Mutating a minibinder against a GIY-YIG domain-containing protein

The target, a GIY-YIG domain-containing protein or one domain of it: MGERAASHPNGCRVGLLMYYAYLLLCADGSLYAGYTDELLKRLSNHNAGHGAKYTKGRLPVSLVYWEAFETKSQAMRRECAIKKLKRAEKLALIREKEADN

The starting binder, 83 residues long: GLAEFRRLFDLYARDPEFQRRIDLLAREAGKTPEEMLQRVRDEVEDLYAKGWFSLRYLRQIMALLVEDLLKEARLEAARRAAQ

Co-folded model of the target and the binder:
């Protein structure tokens, strides 16, 4: 589901800029947290071995959690917060995402 | 499985909001809506076949791909305009 850009009298961009904080499930069962403005392109880059050193050694990775934000700062702060969570807390986020579908 | 993927893709692709986003993407990319829908289908199916997302997220993944492709199309247009 795409998000609209904020409406503005000057014809603001519609649905253009979203930022994401996300979790990947790695092949060894570990969880990797990241931030991006192009979520599926980033996922493909990870799986191509061009994403991060951590995930390069743990391919394939799958997308198991994400949140969309209107600003880069919001997504970066959320990604930082997710990185500090214990594994059980990250798994709880994933369960909540699965239940929302 | 792949049969369920195809059934759900076809179902979700009929959503009017998704169709509007495909139409916008097609215009920005200089392609027909049919060409862009086929590209989205092929790419999402590839991600699914590789196990990179769960089928329960299919509707959301379709939307995410369209937005990624739209951003790519707009960046490319901006580069051409700057030459």
């Amino acid at each position: 589901m795409g998000e609209r850009a904020a409406s503005h009298p000057n014809g603001c961009r519609v649905g253009l800029l979203m930022y994401y904080a996300y979790l990947l499930l790695c092949a060894d069962g570990s969880l990797y947290a990241g931030y991006t403005d192009e979520l599926l392109k980033r996922l493909s880059n990870h799986n191509a071995g061009h994403g991060a050193k951590y995930t390069k050694g743990r391919l394939p990775v799958s997308l198991v959690y994400w949140e969309a934000f209107e600003t880069k700062s919001q997504a970066m702060r959320r990604e930082c917060a997710i990185k500090k969570l214990k594994r059980a807390e990250k798994l709880a986020l994933i369960r909540e995402k699965e239940a929302d579908n | 499985g792949l049969a369920e993927f195809r059934r759900l893709f076809d179902l979700y692709a009929r959503d009017p909001e998704f169709q509007r986003r495909i139409d916008l993407l097609a215009r920005e990319a200089g392609k027909t809506p049919e060409e862009m829908l086929q590209r989205v289908r092929d790419e999402v199916e590839d991600l699914y076949a590789k196990g990179w997302f769960s089928l329960r997220y299919l509707r959301q993944i379709m939307a995410l791909l369209v937005e990624d492709l739209l951003k790519e199309a707009r960046l490319e247009a901006a580069r051409r305009a700057a030459q």

The site centers on a hydrophobic patch formed by target Y20, L39, L40 and W66. Acidic D37 and E38 border it, as do K97, E98 and N101 near the target's C terminus. The binder lays its fourth helix across the patch, while the preceding loop meets a target strand at L63. All structures and changes in binding described here are computed predictions, unconfirmed by measurement.

The first design, W52Q/Q60V, alters two binder residues. W52, in the loop, rests against target L43, S44 and N47 and shares a backbone hydrogen bond with L63. Q60, in helix 4, touches target W66 and hydrogen bonds to N101. Predicted binding deteriorates sharply, and no reliable pose emerges. Lost packing or lost hydrogen bonding could be responsible, but the two mutations cannot be separated.

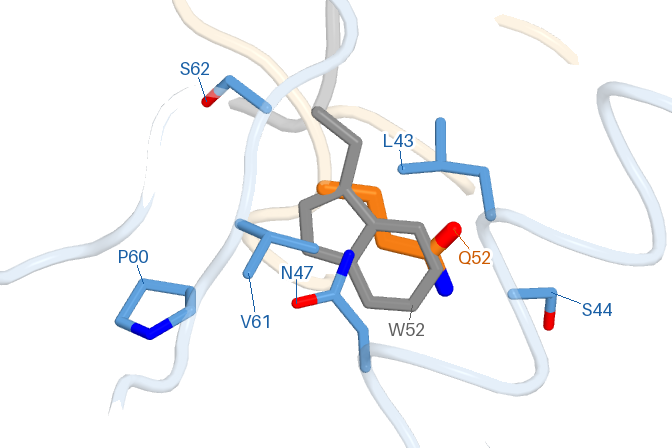
W52Q, with the old side chain gray, the new one orange, and target residues including L43, S44 and N47 blue. In every panel, a dashed line is a polar contact in that particular model; only those that persist from model to model count as bonds in the text.

Q60Y changes that glutamine alone, placing an aromatic ring beside target W66 and N101. The computed verdict is detrimental. Tyrosine still meets W66 but loses the bond to N101, suggesting that packing cannot replace this polar contact.

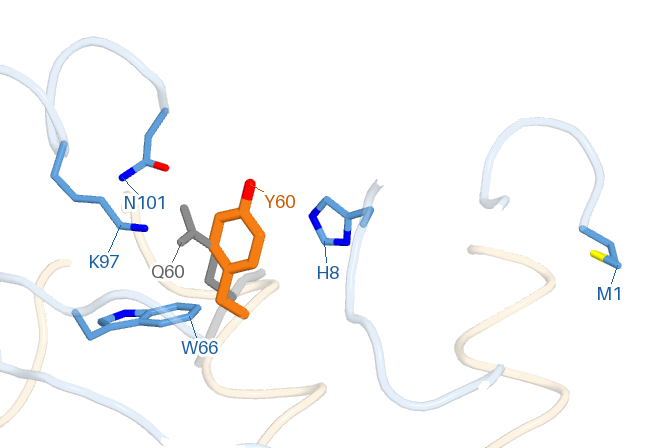
Q60Y beside target W66, K97 and N101.

Y57W enlarges a loop residue that lies against target W66, K97, E98 and N101. Predicted recognition of the target is poorer. Tryptophan touches the same residues, so the contacts do not explain the loss.

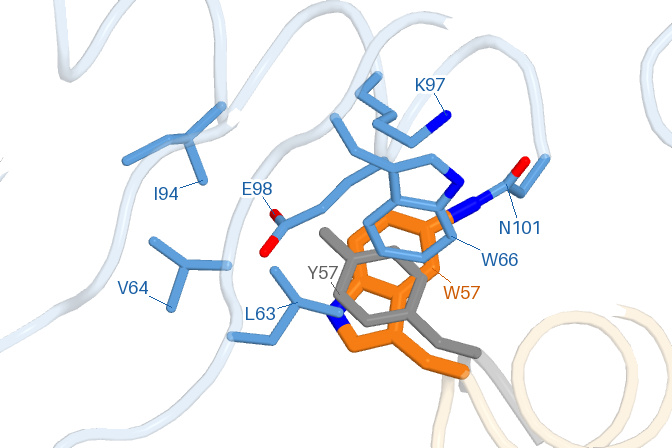
Y57W among target W66, K97, E98 and N101.

L65M replaces a helix 4 leucine that touches target L40. Modelled binding improves, and this design becomes the running best. Methionine keeps the contact, and binder L47 now reaches L40 too. The flexible, unbranched side chain may let both settle around the target leucine.

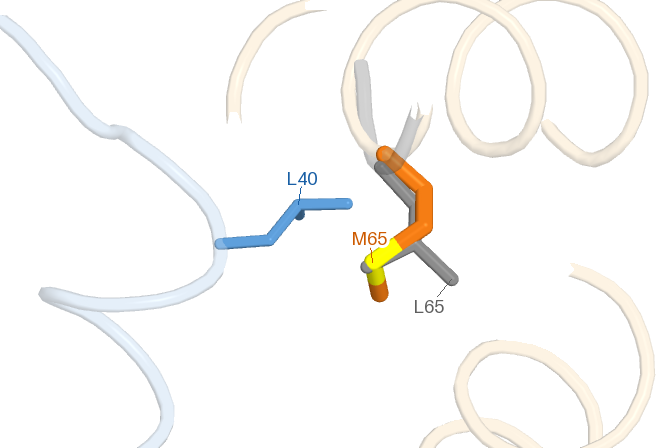
L65M next to target L40.

With M65 in place, E67A shortens a helix 4 glutamate that only grazes target G15 and L16. The mutation is predicted to be strongly beneficial and is carried forward. Alanine makes little contact itself, brushing target L16 and Y20, but binder K71 gains a contact with target D37. A plausible reason is that glutamate holds a charge near nonpolar groups, where shedding water is costly, while alanine avoids that cost and favors the helix.

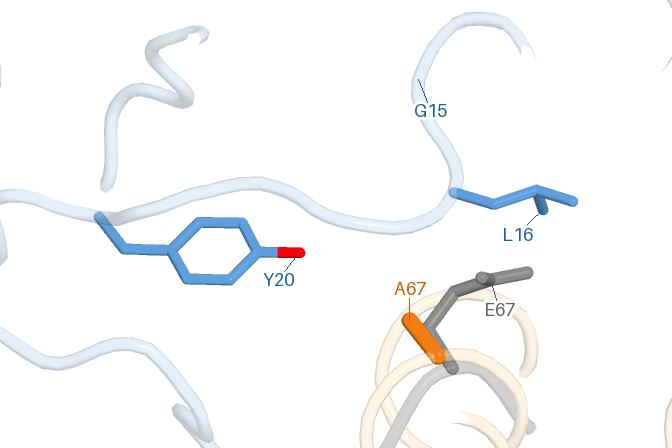
E67A near target G15, L16 and Y20.

L47P/R74L changes the helix 3 leucine that touches target L40 and a helix 4 arginine that lies on target L17, near the like charge of R13. Predicted recognition is far poorer, and the binder cannot be placed with confidence. Proline probably disrupts helix 3, although neither mutation is tested alone.

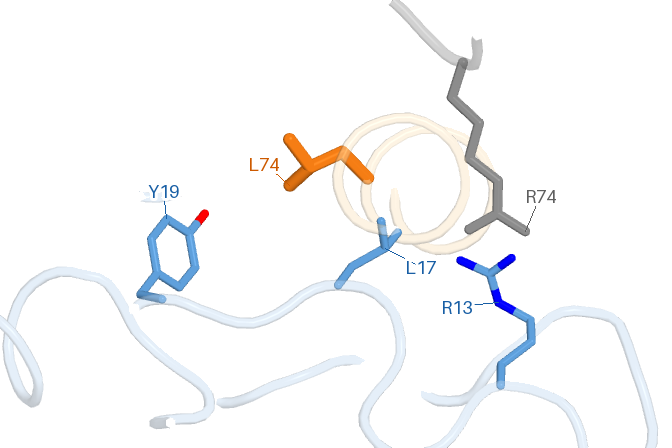
R74L, laid onto the earlier design's pose, with target R13, L17 and Y19.

Q60R replaces a glutamine that, in the running best, touches target W66 and hydrogen bonds to both K97 and N101. Computed binding deteriorates. Arginine bonds to the W66 backbone but gives up both earlier bonds and brings positive charge close to K97, which together may explain the loss. Binder Y57 also rearranges its contacts, and binder E72 loses a salt bridge to target K41.

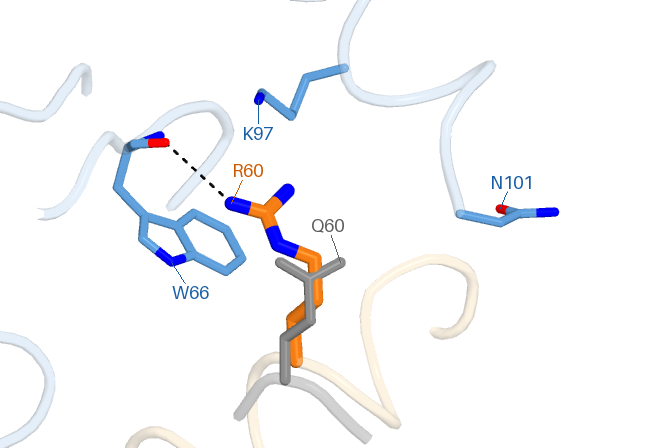
Q60R with target W66, K97 and N101.

Y57W is now made on the L65M/E67A background, where the tyrosine still meets target W66, K97, E98 and N101. The predicted effect is again detrimental. Those contacts persist, but binder Q60 loses its bond to target K97. The larger ring may fit this corner less well in both backgrounds.

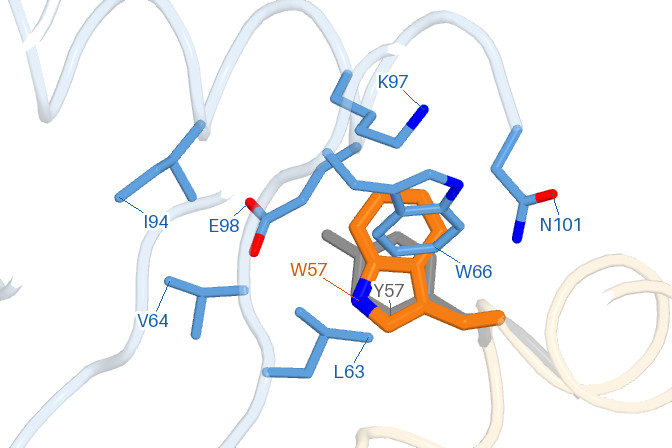
Y57W with target residues including W66, I94, K97 and N101.

E72R reverses a charge in helix 4, where the glutamate pairs with target K41 but also sits near acidic E38. Modelled recognition is poorer. Arginine scarcely reaches either residue, and binder L70 loses contact with target L16. The design seems to surrender a salt bridge without forming another.

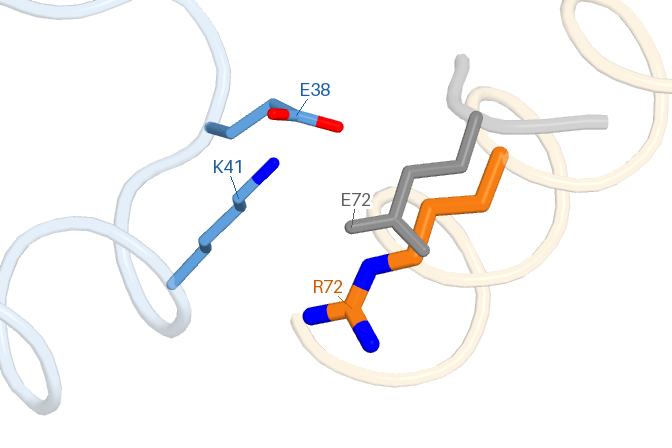
E72R near target E38 and K41.

D68E lengthens a helix 4 aspartate that touches target E38 and L40 and hydrogen bonds to the backbone of L39, L40 and K41. Predicted binding remains comparable, so D68 stays. Glutamate makes the same bonds, though binder K71 slips away from target D37. Either carboxylate appears able to cap the start of this target helix, where backbone NH groups lack partners.

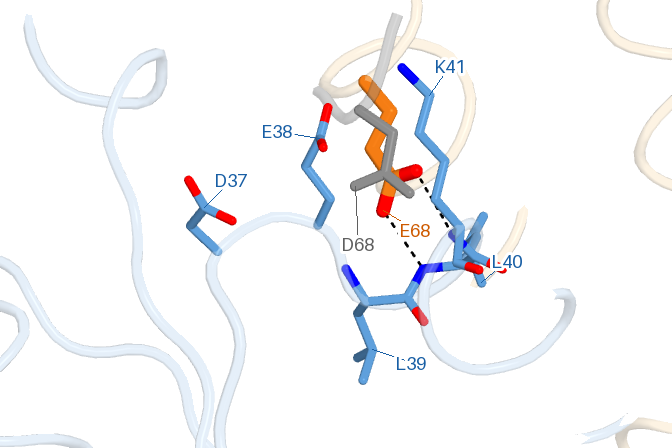
D68E with target E38, L39, L40 and K41.

K71R/L75R places two arginines in helix 4. K71 lies against target L17, D37 and E38, while L75 has no stable contact. The computed verdict is beneficial, and both join the running best. R71 keeps the lysine's contacts and adds a salt bridge to target D37 and hydrogen bonds to the M18 and D37 backbones. R75 pairs with target E38, although it sits near positive K41, whose bridge to binder E72 is lost. Matching the target's acidic loop probably outweighs these costs, but neither arginine can be credited alone.

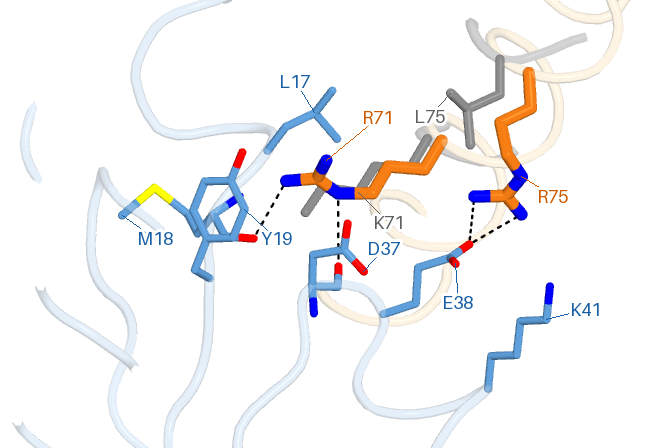
K71R/L75R with target L17, M18, D37, E38 and K41.

R21W replaces a helix 2 arginine that leans on target L16. Recognition is predicted to be intact but no better, and R21 stays. Tryptophan also touches L16, as binder V66 now does, while binder R74 leaves target L17. These peripheral changes may offset one another.

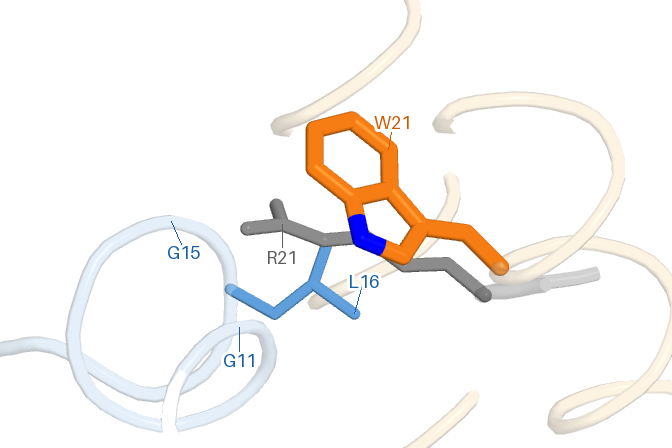
R21W near target G11, G15 and L16.

F53W enlarges a loop residue that only skims target L63. The mutation is inconsequential in the prediction and is not kept. Tryptophan hardly engages L63 either, so its extra surface probably goes unused.

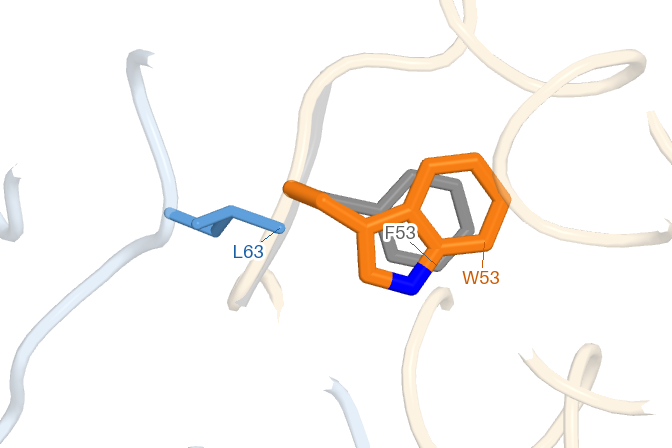
F53W beside target L63.

R56A trims a loop arginine that rests against target E98. Predicted binding deteriorates. Alanine loses that contact and only brushes target N101. Elsewhere, binder Y57 gains contacts with target V64, while binder L70 and R74 both leave target L17. A long, positive side chain likely suits the acidic E98, even without a salt bridge.

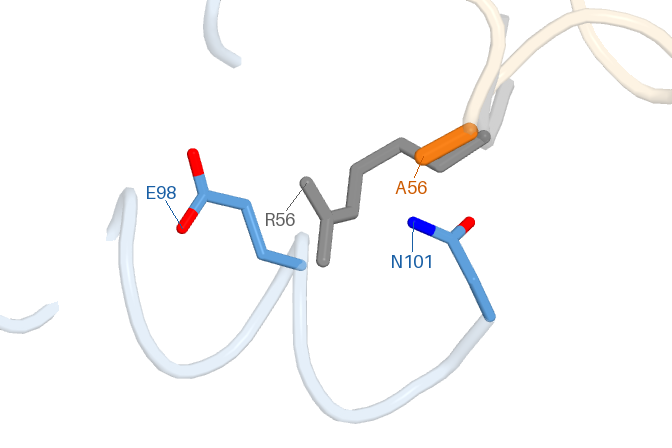
R56A with target E98 and N101.

L64Y changes the helix 4 leucine nestled among target Y20, L39, L40 and W66. The modelled effect is detrimental. Tyrosine keeps these neighbors and even hydrogen bonds to W66, while binder R74 loses target L17. The hydrophobic pocket probably accommodates leucine more easily than a larger ring with a polar tip.

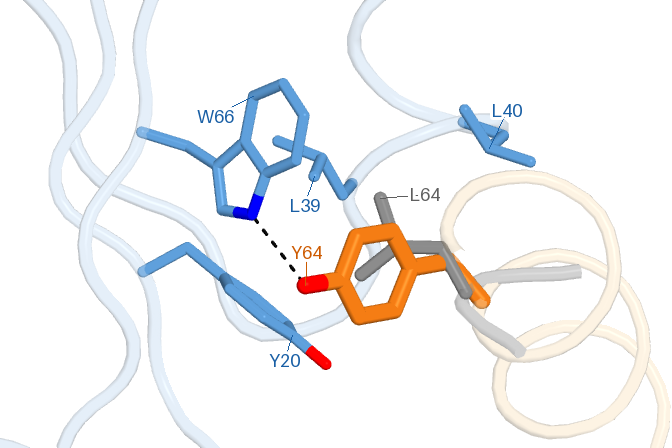
L64Y among target Y20, L39, L40 and W66.

Q60N shortens the amide side chain that touches target W66 and bonds to K97 and N101. Predicted recognition is about the same, and Q60 stays. Asparagine loses the K97 bond but keeps W66 and the N101 bond. Since tyrosine and arginine both lose the latter and fare worse, it may be the more important bond.

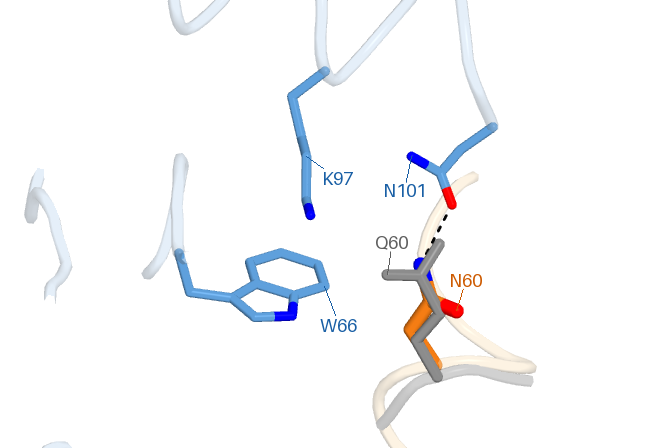
Q60N beside target W66, K97 and N101.

D68K reverses the charge of the aspartate that caps the backbone of target L39, L40 and K41. Computed binding deteriorates. Lysine merely touches K41, and all the capping bonds vanish. Binder Y57 and R71 gain bonds to the target backbone, but packing against target L16 and L17 thins. Together with D68E, this suggests that the position needs a hydrogen bond acceptor, ideally a negative one.

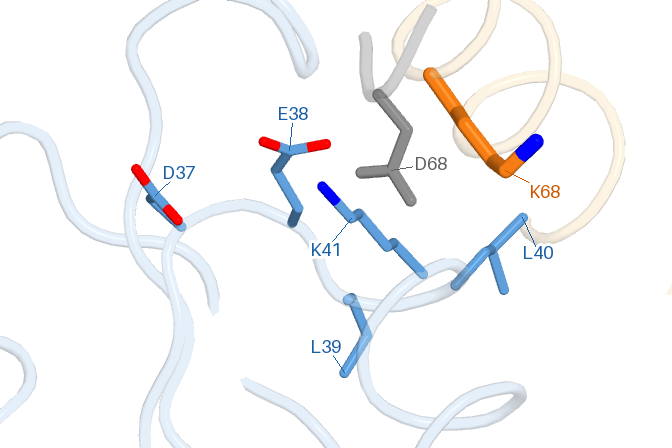
D68K with target E38, L39, L40 and K41.

W52L shrinks the loop tryptophan that covers target L43, S44 and N47. The predicted effect is inconsequential, and W52 is retained. Leucine loses S44 but keeps L43, N47 and the backbone bond to target L63, so a smaller hydrophobic residue seems sufficient.

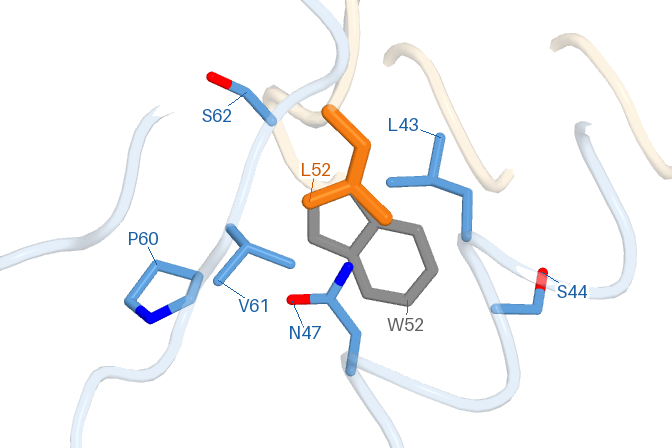
W52L against target L43, S44 and N47.

R21I/R74Q replaces the arginines that touch target L16 and L17, respectively. Modelled recognition is intact, with no gain to change the running best. Both new residues keep those contacts, and binder R75 gains a salt bridge to target D37 while moving clear of K41. Contact with these two target leucines apparently does not require a charge.

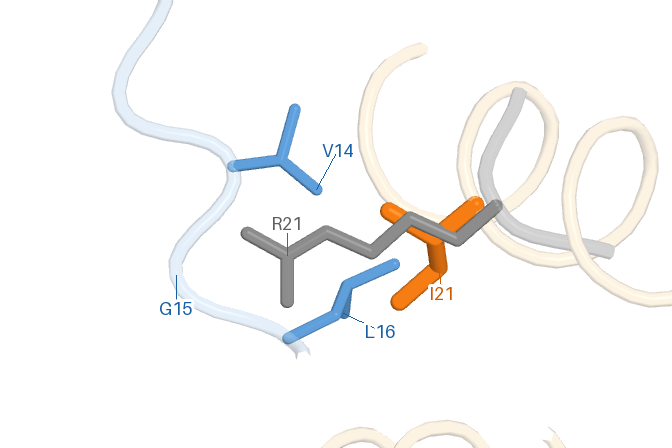
R21I near target V14, G15 and L16.

The best design overall carries L65M/E67A/K71R/L75R. It is predicted to bind far better than the start, and its interface is modelled with confidence.

Its sequence: GLAEFRRLFDLYARDPEFQRRIDLLAREAGKTPEEMLQRVRDEVEDLYAKGWFSLRYLRQIMALMVADLLREARREAARRAAQ

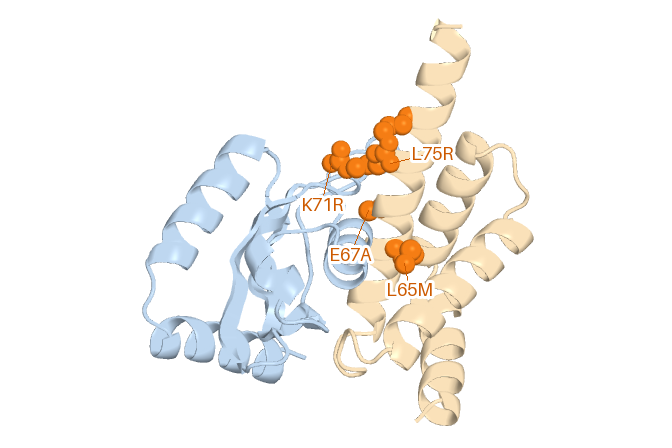
The whole final complex, with the target pale blue, the binder pale orange, and side chains that differ from the start as orange spheres.

The predictions favor a binder with an aliphatic center: leucine at 64 in the pocket of target Y20, L39, L40 and W66, with binder L47, I61 and M65 gathered around target L40. Beside it they favor a carboxylate at 68, aspartate or glutamate, to cap the target helix. Alanine in place of glutamate at 67 gives the largest predicted gain despite making little contact. Arginines at 71 and 75, tested only together, suit target D37 and E38.

At the other end of the interface, the predictions favor a hydrophobic residue at binder position 52, arginine at 56, tyrosine at 57, and an amide at 60 that can bond to target N101. Positions 21 and 53 tolerate the replacements tried. The changes to avoid are larger rings at 57 and 64, tyrosine or arginine at 60, alanine at 56, positive charge at 68 or 72, and probably proline within helix 3.